# Minibinder variants against holo-[acyl-carrier-protein] synthase

Target, holo-[acyl-carrier-protein] synthase from Actinomycetota: MVIGVGVDVVDVERFRASLTRTPTMRDRIFTPAELDHVATKFDPVLSLAARFAAREAVMKAMGLGLGAFGFHDASVRIDDAGAPHLIISGQAATLAVERGIDTWHLSLAHDAGVATAMVVASGQP

Starting minibinder: MSKTLYFSDFDLSIEVPAEDFEKEEYTVKKDGNTLLIFKESENTIDVLMKNDDSDDFEMSEFDLSE

In silico complex, binder last:
């Protein structure tokens, strides 16, 4: 049963400028595993913007907003087939259990200067 | 005592209570905006500000000693 849906859109160049202006925010937002993965990419900011959008989409799927849980509580891993998956932990996991959420679905995309993430939260309310 | 934070991407000023600047991390909600505030150094904070009704955000650093 679908419990919630979230979508978020991030302006990639605004995100790039923000990270340039506040370089410590990179480590505050993204896990070491995420940073290690994107470090191999030609332009990591595209991938990071999508992962920021994923965090916002998770919050929206739970009917929550910025600050409800820490950024590291909702991270993205890439499987061997290249598909993205959410890793939900900490306070985000606690809030998900309270809502009856047991399954997360994620899709990421970037094109035309934006990065997007769509999240579906499902389970038994 | 308070500090006014100016967010140029939004042309918006938000007044934040000064007593909370001793915290490593905290959240301010004011007038439909949410600010995540992180202590960067003794006199600097990093702030992520987001309007609650849009996907727009700004990340900026502020010098409190000004």
């Amino acid at each position: 049963m679908v419990i919630g849906v979230g979508v978020d859109v991030v302006d990639v160049e605004r995100f790039r400028a923000s990270l340039t202006r506040t370089p410590t925010m990179r480590d505050r937002i993204f896990t070491p595993a995420e940073l290690d993965h994107v470090a191999t990419k030609f332009d990591p900011v595209l991938s990071l913007a999508a992962r920021f959008a994923a965090r916002e989409a998770v919050m929206k799927a739970m009917g929550l907003g910025l600050g409800a849980f820490g950024f590291h509580d909702a991270s993205v891993r890439i499987d061997d087939a290249g598909a993205p998956h959410l890793i939900i932990s900490g306070q985000a996991a606690t809030l998900a259990v309270e809502r009856g959420i047991d399954t997360w679905h994620l899709s990421l995309a970037h094109d035309a200067g934006v990065a997007t993430a769509m999240v579906v939260a499902s389970g038994q309310p | 005592m308070s500090k006014t934070l100016y967010f140029s991407d939004f042309d918006l000023s938000i007044e934040v209570p000064a007593e909370d600047f001793e915290k490593e991390e905290y959240t301010v909600k004011k007038d439909g905006n949410t600010l995540l505030i992180f202590k960067e150094s003794e006199n600097t904070i990093d702030v992520l500000m987001k309007n609650d009704d849009s996907d727009d955000f700004e990340m900026s650093e502020f010098d409190l000693s000004e």

All structures, and all verdicts on whether a swap helped, hurt or preserved binding, were computed rather than measured.

## D46S/M59F/S60A

In the starting binder, D46 lay against target T22 and M25 and hydrogen-bonded to T24. Binder M59 sat among target F15, S18, M25, I29 and F52, while S60 grazed R21 and T22.

The modelled interface improved, and this variant became the incumbent, the design on which further swaps were made. F59 additionally reached target L19 and T22, A60 gained a backbone hydrogen bond to T22, and S46 made little contact. The aromatic ring may have filled this largely hydrophobic pocket better, though no swap was isolated.

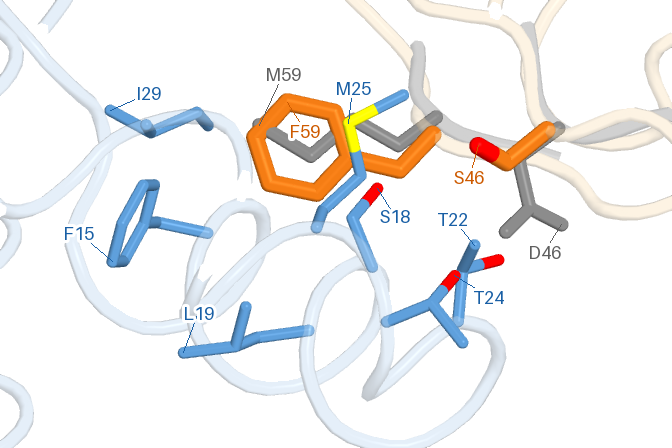
Binder M59F and D46S near target F15, L19, T22 and M25, with old side chains gray, new ones orange and target residues blue. Dashes in these pictures mark polar contacts in a single prediction; the text counts only contacts that most of the models share.

## K39A/S46L/L48F

Binder K39 hydrogen-bonded through its backbone to target R28, S46 skimmed T22, T24 and M25, and L48 rested on F52, L66 and F71.

Predicted affinity was lower. A39 kept the backbone bond, L46 met target T24 and M25, and F48 added M25. However, binder F57 left target V10 and F59 lost its bond to S18, so the extra bulk may have displaced neighboring contacts.

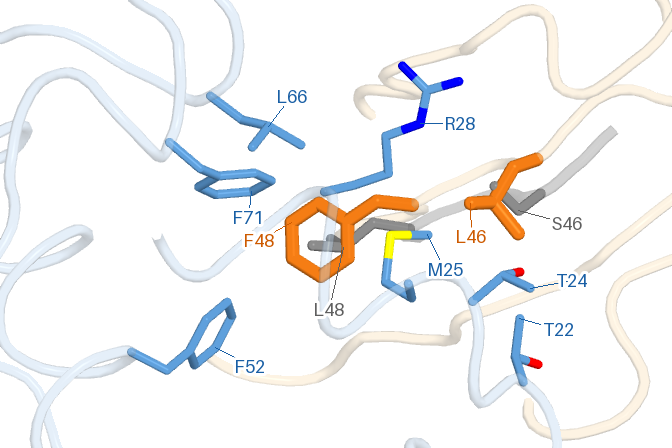
Binder L48F and S46L beside target T24, M25, F52, L66 and F71.

## E58Q/F59Q/A60D

Binder E58 grazed target S18 and R21, F59 filled the pocket around F15, and A60 bonded through its backbone to T22.

The calculation strongly disfavored this variant. D60 formed a salt bridge with target R21, which Q58 only brushed, but Q59 lost F15, L19, T22, I29 and F52. A polar amide was probably a poor substitute for the ring among these mostly nonpolar residues.

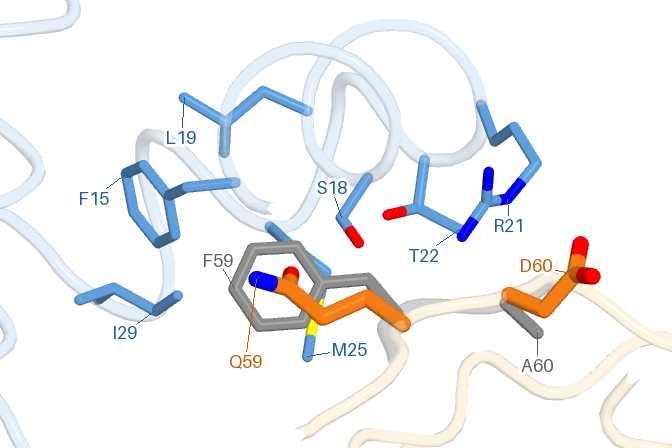
Binder F59Q and A60D with target F15, L19, R21, M25 and I29.

## S2T/L36V/D55N

Binder S2 had no stable target contact, and L36 touched target L66 and F71. Binder D55 bonded to the target's V9 backbone and paired with K60, but also sat near the like-charged D8.

Predicted affinity rose, making this the new incumbent. T2 remained uninvolved, and V36 kept only target L66, while binder F38 picked up F71 and T27 reached G67. N55 kept the V9 bond but gave up the salt bridge. Relief of repulsion from D8 may have helped, as may the repacking around F71.

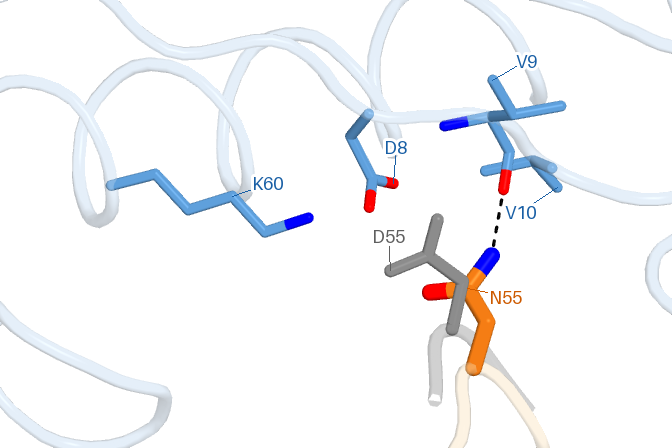
Binder D55N next to target D8, V9, V10 and K60.

## K39Y/L48Y/E61D

Binder K39 supplied the backbone bond to target R28, L48 contacted M25, F52 and F71, and E61 brushed T22 and T24.

The modelled interface deteriorated sharply, and the binder could not be placed reliably. Both aromatic replacements of L48 had now appeared in disfavored variants, suggesting limited room there, although other swaps accompanied each.

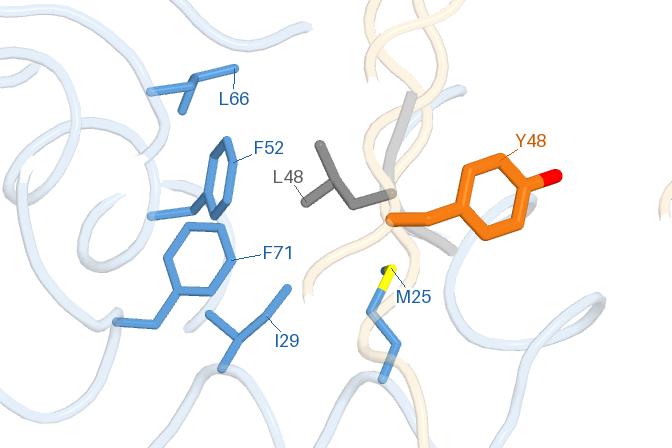
Binder L48Y among target M25, I29, F52, L66 and F71.

## K50N/N55I/F57R

Binder K50 lay on target L66 and paired with E56, N55 bonded to the V9 backbone, and F57 rested on V10, R14 and F15.

This combination was heavily disfavored by the calculation and yielded no dependable complex. Arginine at binder position 57 would bring a positive charge to a nonpolar patch beside target R14, a plausible liability alongside the removal of two polar partners.

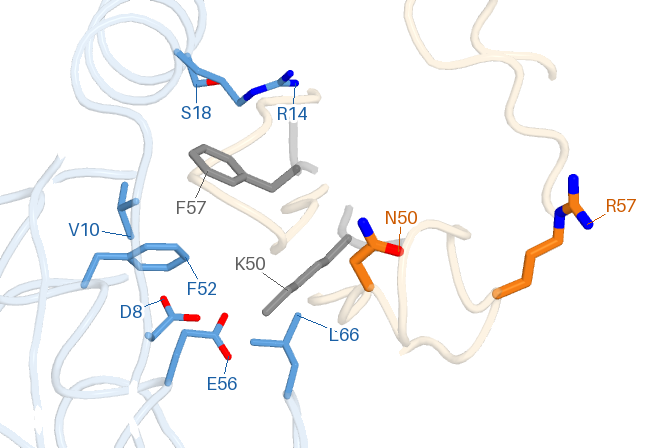
Binder F57R and K50N, overlaid on the incumbent's pose, near target V10, R14, E56 and L66.

## V36L/E40P/F57L

Binder V36 touched target L66, E40 formed a salt bridge with R28, and F57 covered V10, R14 and F15.

Predicted affinity was much lower. L36 shifted to target F71, and L57 touched F15 and F52 but neither V10 nor R14. P40 hardly reached R28, and binder K39 lost its backbone bond to that residue. Proline may have distorted the strand, while leucine seemed to cover the ring's patch incompletely.

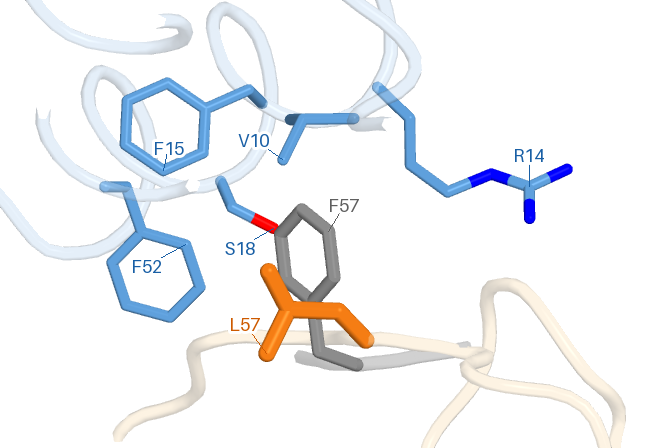
Binder F57L with target V10, R14, F15 and F52.

## S46W/E58D/E61N

Binder S46 lightly touched target T22, T24, M25 and R28. Binder E58 now paired with target R21, and E61 skimmed T22 and T24.

The modelled interface deteriorated severely, leaving the binder's position uncertain. Tryptophan may have been too large for a site where serine already came close to the target, and the shorter aspartate may have reached R21 less easily.

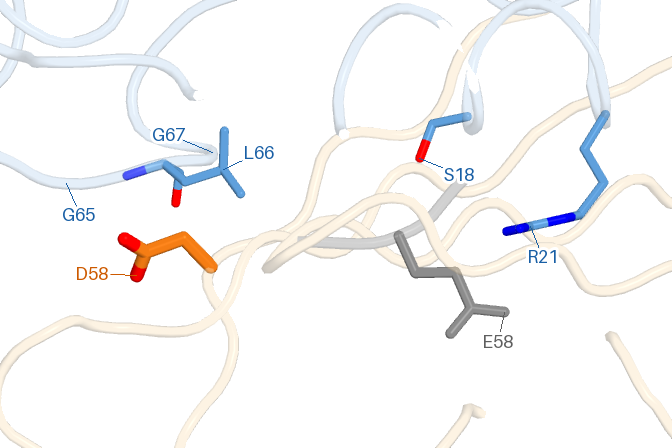
Binder E58D, overlaid on the incumbent's pose, with target S18 and R21.

## D56Q/F57A/F59P

Binder D56 formed a salt bridge with target R14, while F57 and F59 together covered the surface from V10 and F15 to M25 and I29.

The calculation strongly disfavored the variant and found no reliable binding mode. Removing both rings probably stripped away much of the hydrophobic contact, and proline also lacks the backbone NH that a strand uses for hydrogen bonding.

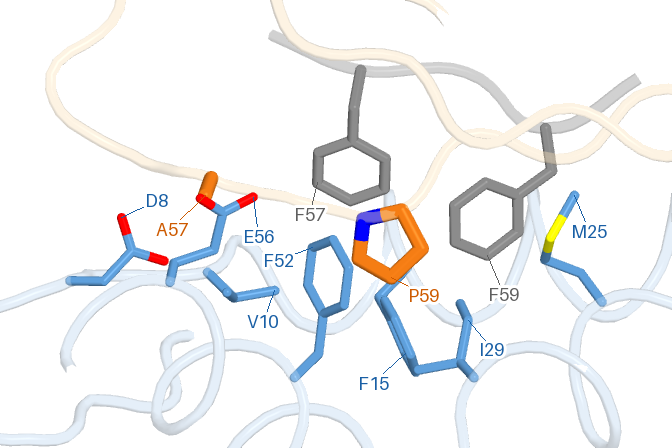
Binder F59P and F57A, overlaid on the incumbent's pose, near target V10, F15, M25 and I29.

## E24K/F38W/F59M

Binder E24 grazed target R28, F38 lay on M25, R28 and F71, and F59 occupied its pocket between F15 and I29.

Predicted affinity fell. K24 made no stable contact. W38 kept the same partners, but binder K39 lost its bond to target R28 and F57 slipped off V10 and R14. M59 did not reach target I29, consistent with methionine filling the pocket less fully than phenylalanine.

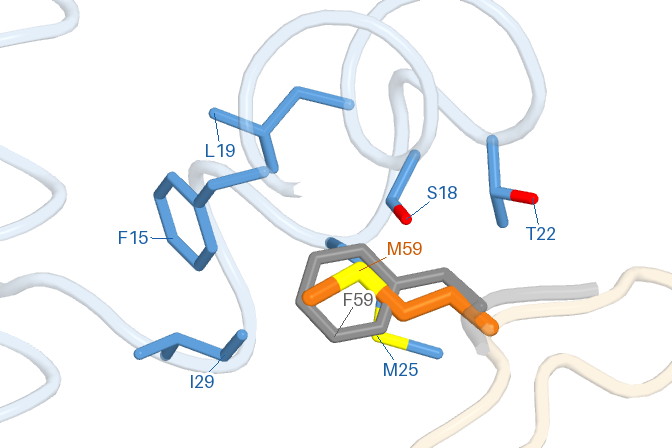
Binder F59M among target F15, S18, L19, T22, M25 and I29.

## E25Y/K50H/F59I

Binder E25 brushed target G70, K50 contacted E56 and L66, and F59 reached F15, L19 and I29 among its other partners.

A large deterioration of the modelled interface followed. Y25 stayed peripheral, H50 lost target E56, and I59 retained only S18, T22 and M25. Hydrophobicity alone appeared insufficient at binder position 59, where branched isoleucine lacks the ring's reach.

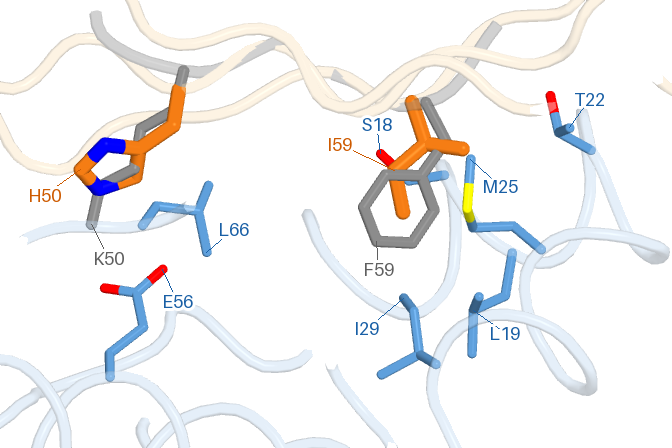
Binder F59I and K50H with target L19, M25, I29, E56 and L66.

## T27S/V36W/F38E

Binder T27 touched target G67, V36 touched L66, and F38 bridged M25, R28 and F71.

Predicted affinity was far lower. S27 lost target G67, while W36 spread over L66, G67, F69, G70 and F71. E38 paired with target R28 but abandoned M25 and F71, and binder K39 lost its backbone bond. The new contacts apparently could not replace the phenylalanine's hydrophobic packing.

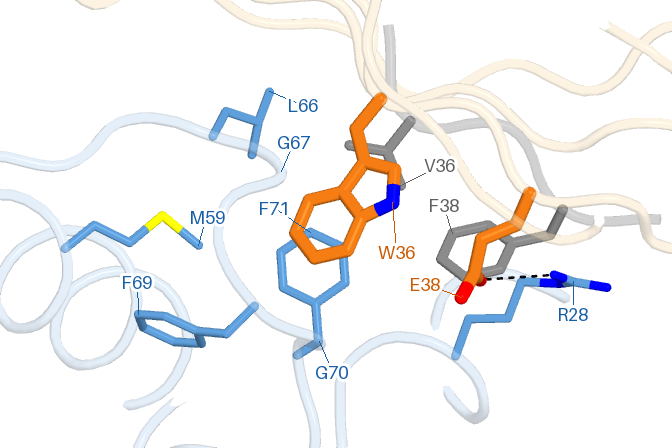
Binder V36W and F38E beside target R28, L66, F69 and F71.

## E40M/V47S/E58M

Binder E40 and E58 formed salt bridges with target R28 and R21, respectively, and V47 barely reached M25.

The variant was strongly disfavored, with no trustworthy placement in the calculation. Methionine cannot balance an arginine's charge, so the loss of both acids was a likely contributor. Serine at position 47 may also have destabilized the binder's own strand.

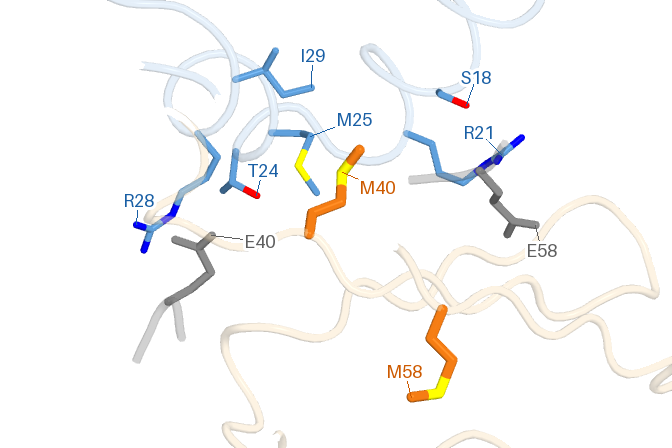
Binder E40M and E58M, overlaid on the incumbent's pose, near target R21, T24 and R28.

## E24A/F38L/D56E

Binder E24 lay at the fringe of target R28, F38 contacted M25, R28 and F71, and D56 paired with R14.

The modelled interface deteriorated. A24 still grazed target R28 and E56 preserved the R14 salt bridge, but L38 fell short of F71. Binder L48 also left target M25, so looser hydrophobic packing was a plausible cause.

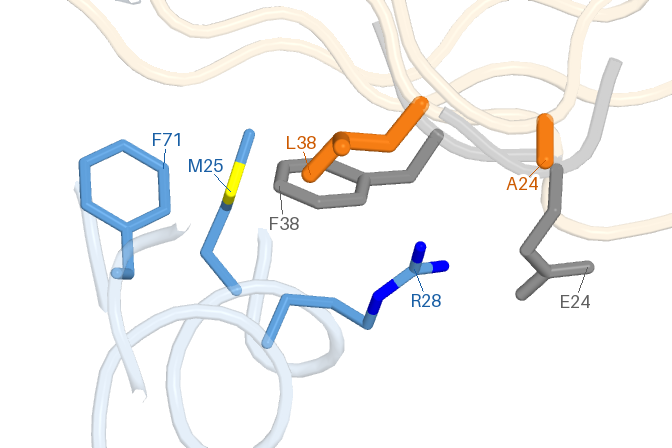
Binder F38L and E24A with target M25, R28 and F71.

## E25K/K29M/E58F

Binder E25 and K29 only brushed target G70 and L66, respectively, while E58 paired with R21.

Predicted affinity dropped steeply. K25 still grazed target G70, M29 had no lasting contact, and F58 leaned on R21 without the charge pairing. That lost salt bridge may have mattered, but the modest contact changes did not explain so large a drop.

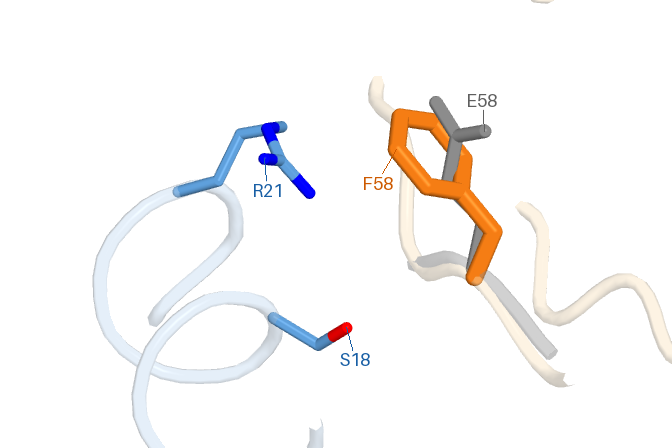
Binder E58F next to target S18 and R21.

## T27Y/V36L/K50Y

Binder T27 rested on target G67 and V36 on L66, and K50 touched L66 while pairing with E56.

The calculation disfavored these swaps. Y27 kept target G67, L36 added F71, and Y50 touched E56 and L66 without a salt bridge. Binder N55 and D56 also lost their links to target V9 and R14. The larger side chains may have shifted the binder, though the contacts did not single out a cause.

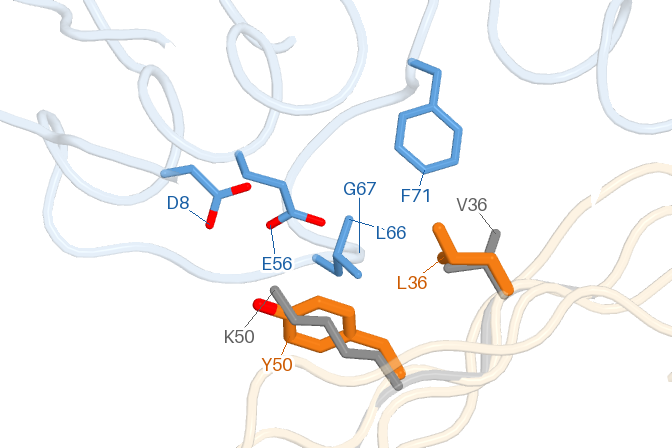
Binder K50Y and V36L near target E56, L66 and F71.

## N33Y/E61Q/S65N

Binder N33 and S65 had no stable target contacts, and E61 only skimmed target T22 and T24.

The modelled interface improved, and the variant replaced the incumbent. None of the new side chains gained a contact. Elsewhere, binder F10 met target R14, K29 bonded to the L66 backbone and E40 to T24, while the K50 salt bridge and N55 hydrogen bond disappeared. Any benefit was probably indirect, and the contacts left it unexplained.

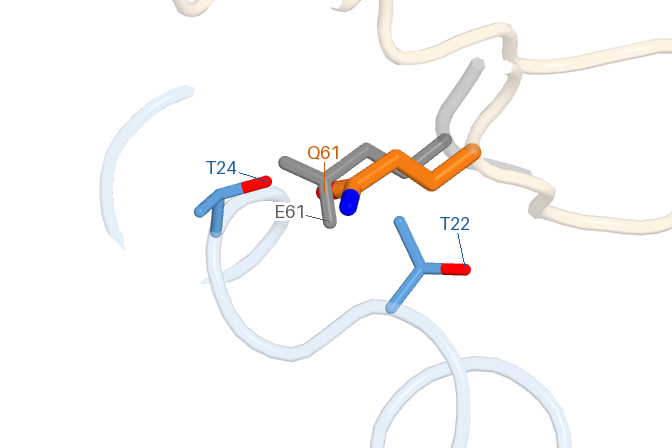
Binder E61Q beside target T22 and T24.

## F38H/E40R/E58L

Binder F38 lay on target M25, R28 and F71, E40 bonded to T24 and paired with R28, and E58 now only grazed S18 and R21.

Predicted affinity was much lower, and no credible complex emerged. Arginine at binder position 40 would face target R28 with a like charge, and histidine would make the packing at position 38 more polar. Either could have contributed.

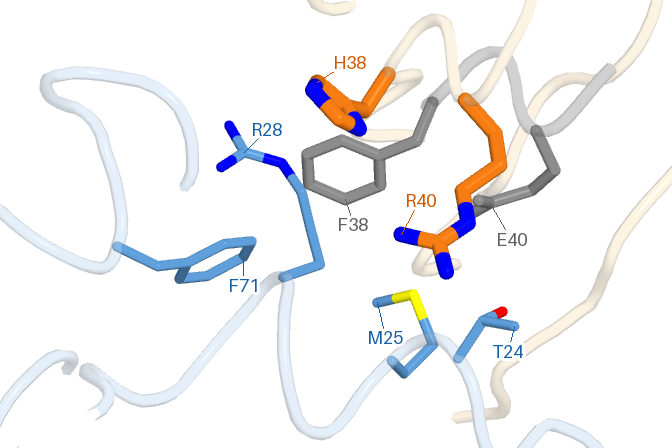
Binder F38H and E40R with target T24, M25, R28 and F71.

## The final design and what the predictions favor

The best design carried D46S/M59F/S60A, S2T/L36V/D55N and N33Y/E61Q/S65N. The calculation favored it greatly over the start and modelled its interface with confidence.

Final sequence: MTKTLYFSDFDLSIEVPAEDFEKEEYTVKKDGYTLVIFKESENTISVLMKNDDSNDFEFAQFDLNE

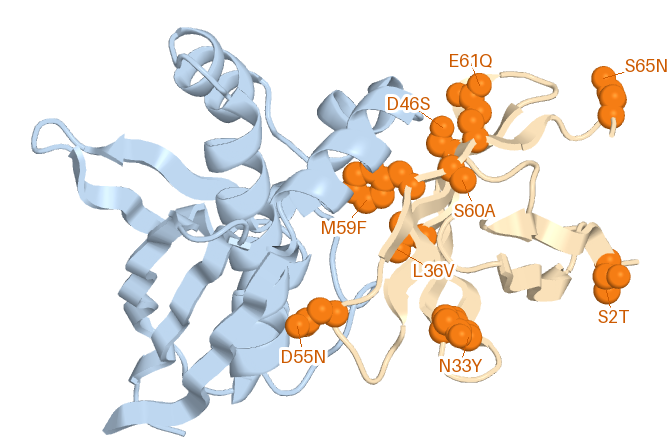
The final complex, with the target pale blue, the binder pale orange and side chains that differ from the start as orange spheres.

Since swaps always came in groups, preferences at single positions are inferences. The predictions favor a hydrophobic face built from binder F59 in the target's F15, L19, M25 and I29 pocket, F57 on V10, R14 and F15, and F38 across M25, R28 and F71. Every variant replacing one of these phenylalanines was disfavored. Beside them, the calculation favors modest sizes: binder L48 against target F52 and F71, V36 against L66, and S46 near T24.

Around that face, the predictions favor acids toward the target's arginines, with binder E40 and E24 at R28 and D9 and E58 near R21. The E58 salt bridge came and went, yet every variant replacing that glutamate fared much worse. Binder K50 on target L66 and a neutral N55 near D8 also belong to the favored pattern, as do backbone bonds from binder K39 to target R28 and from F59 and A60 to T22.

The predictions argue against polar or charged replacements for the rings, prolines in the contacting strands, a positive charge facing target R28, and extra bulk at binder positions 36, 46 and 48, even where it adds contacts.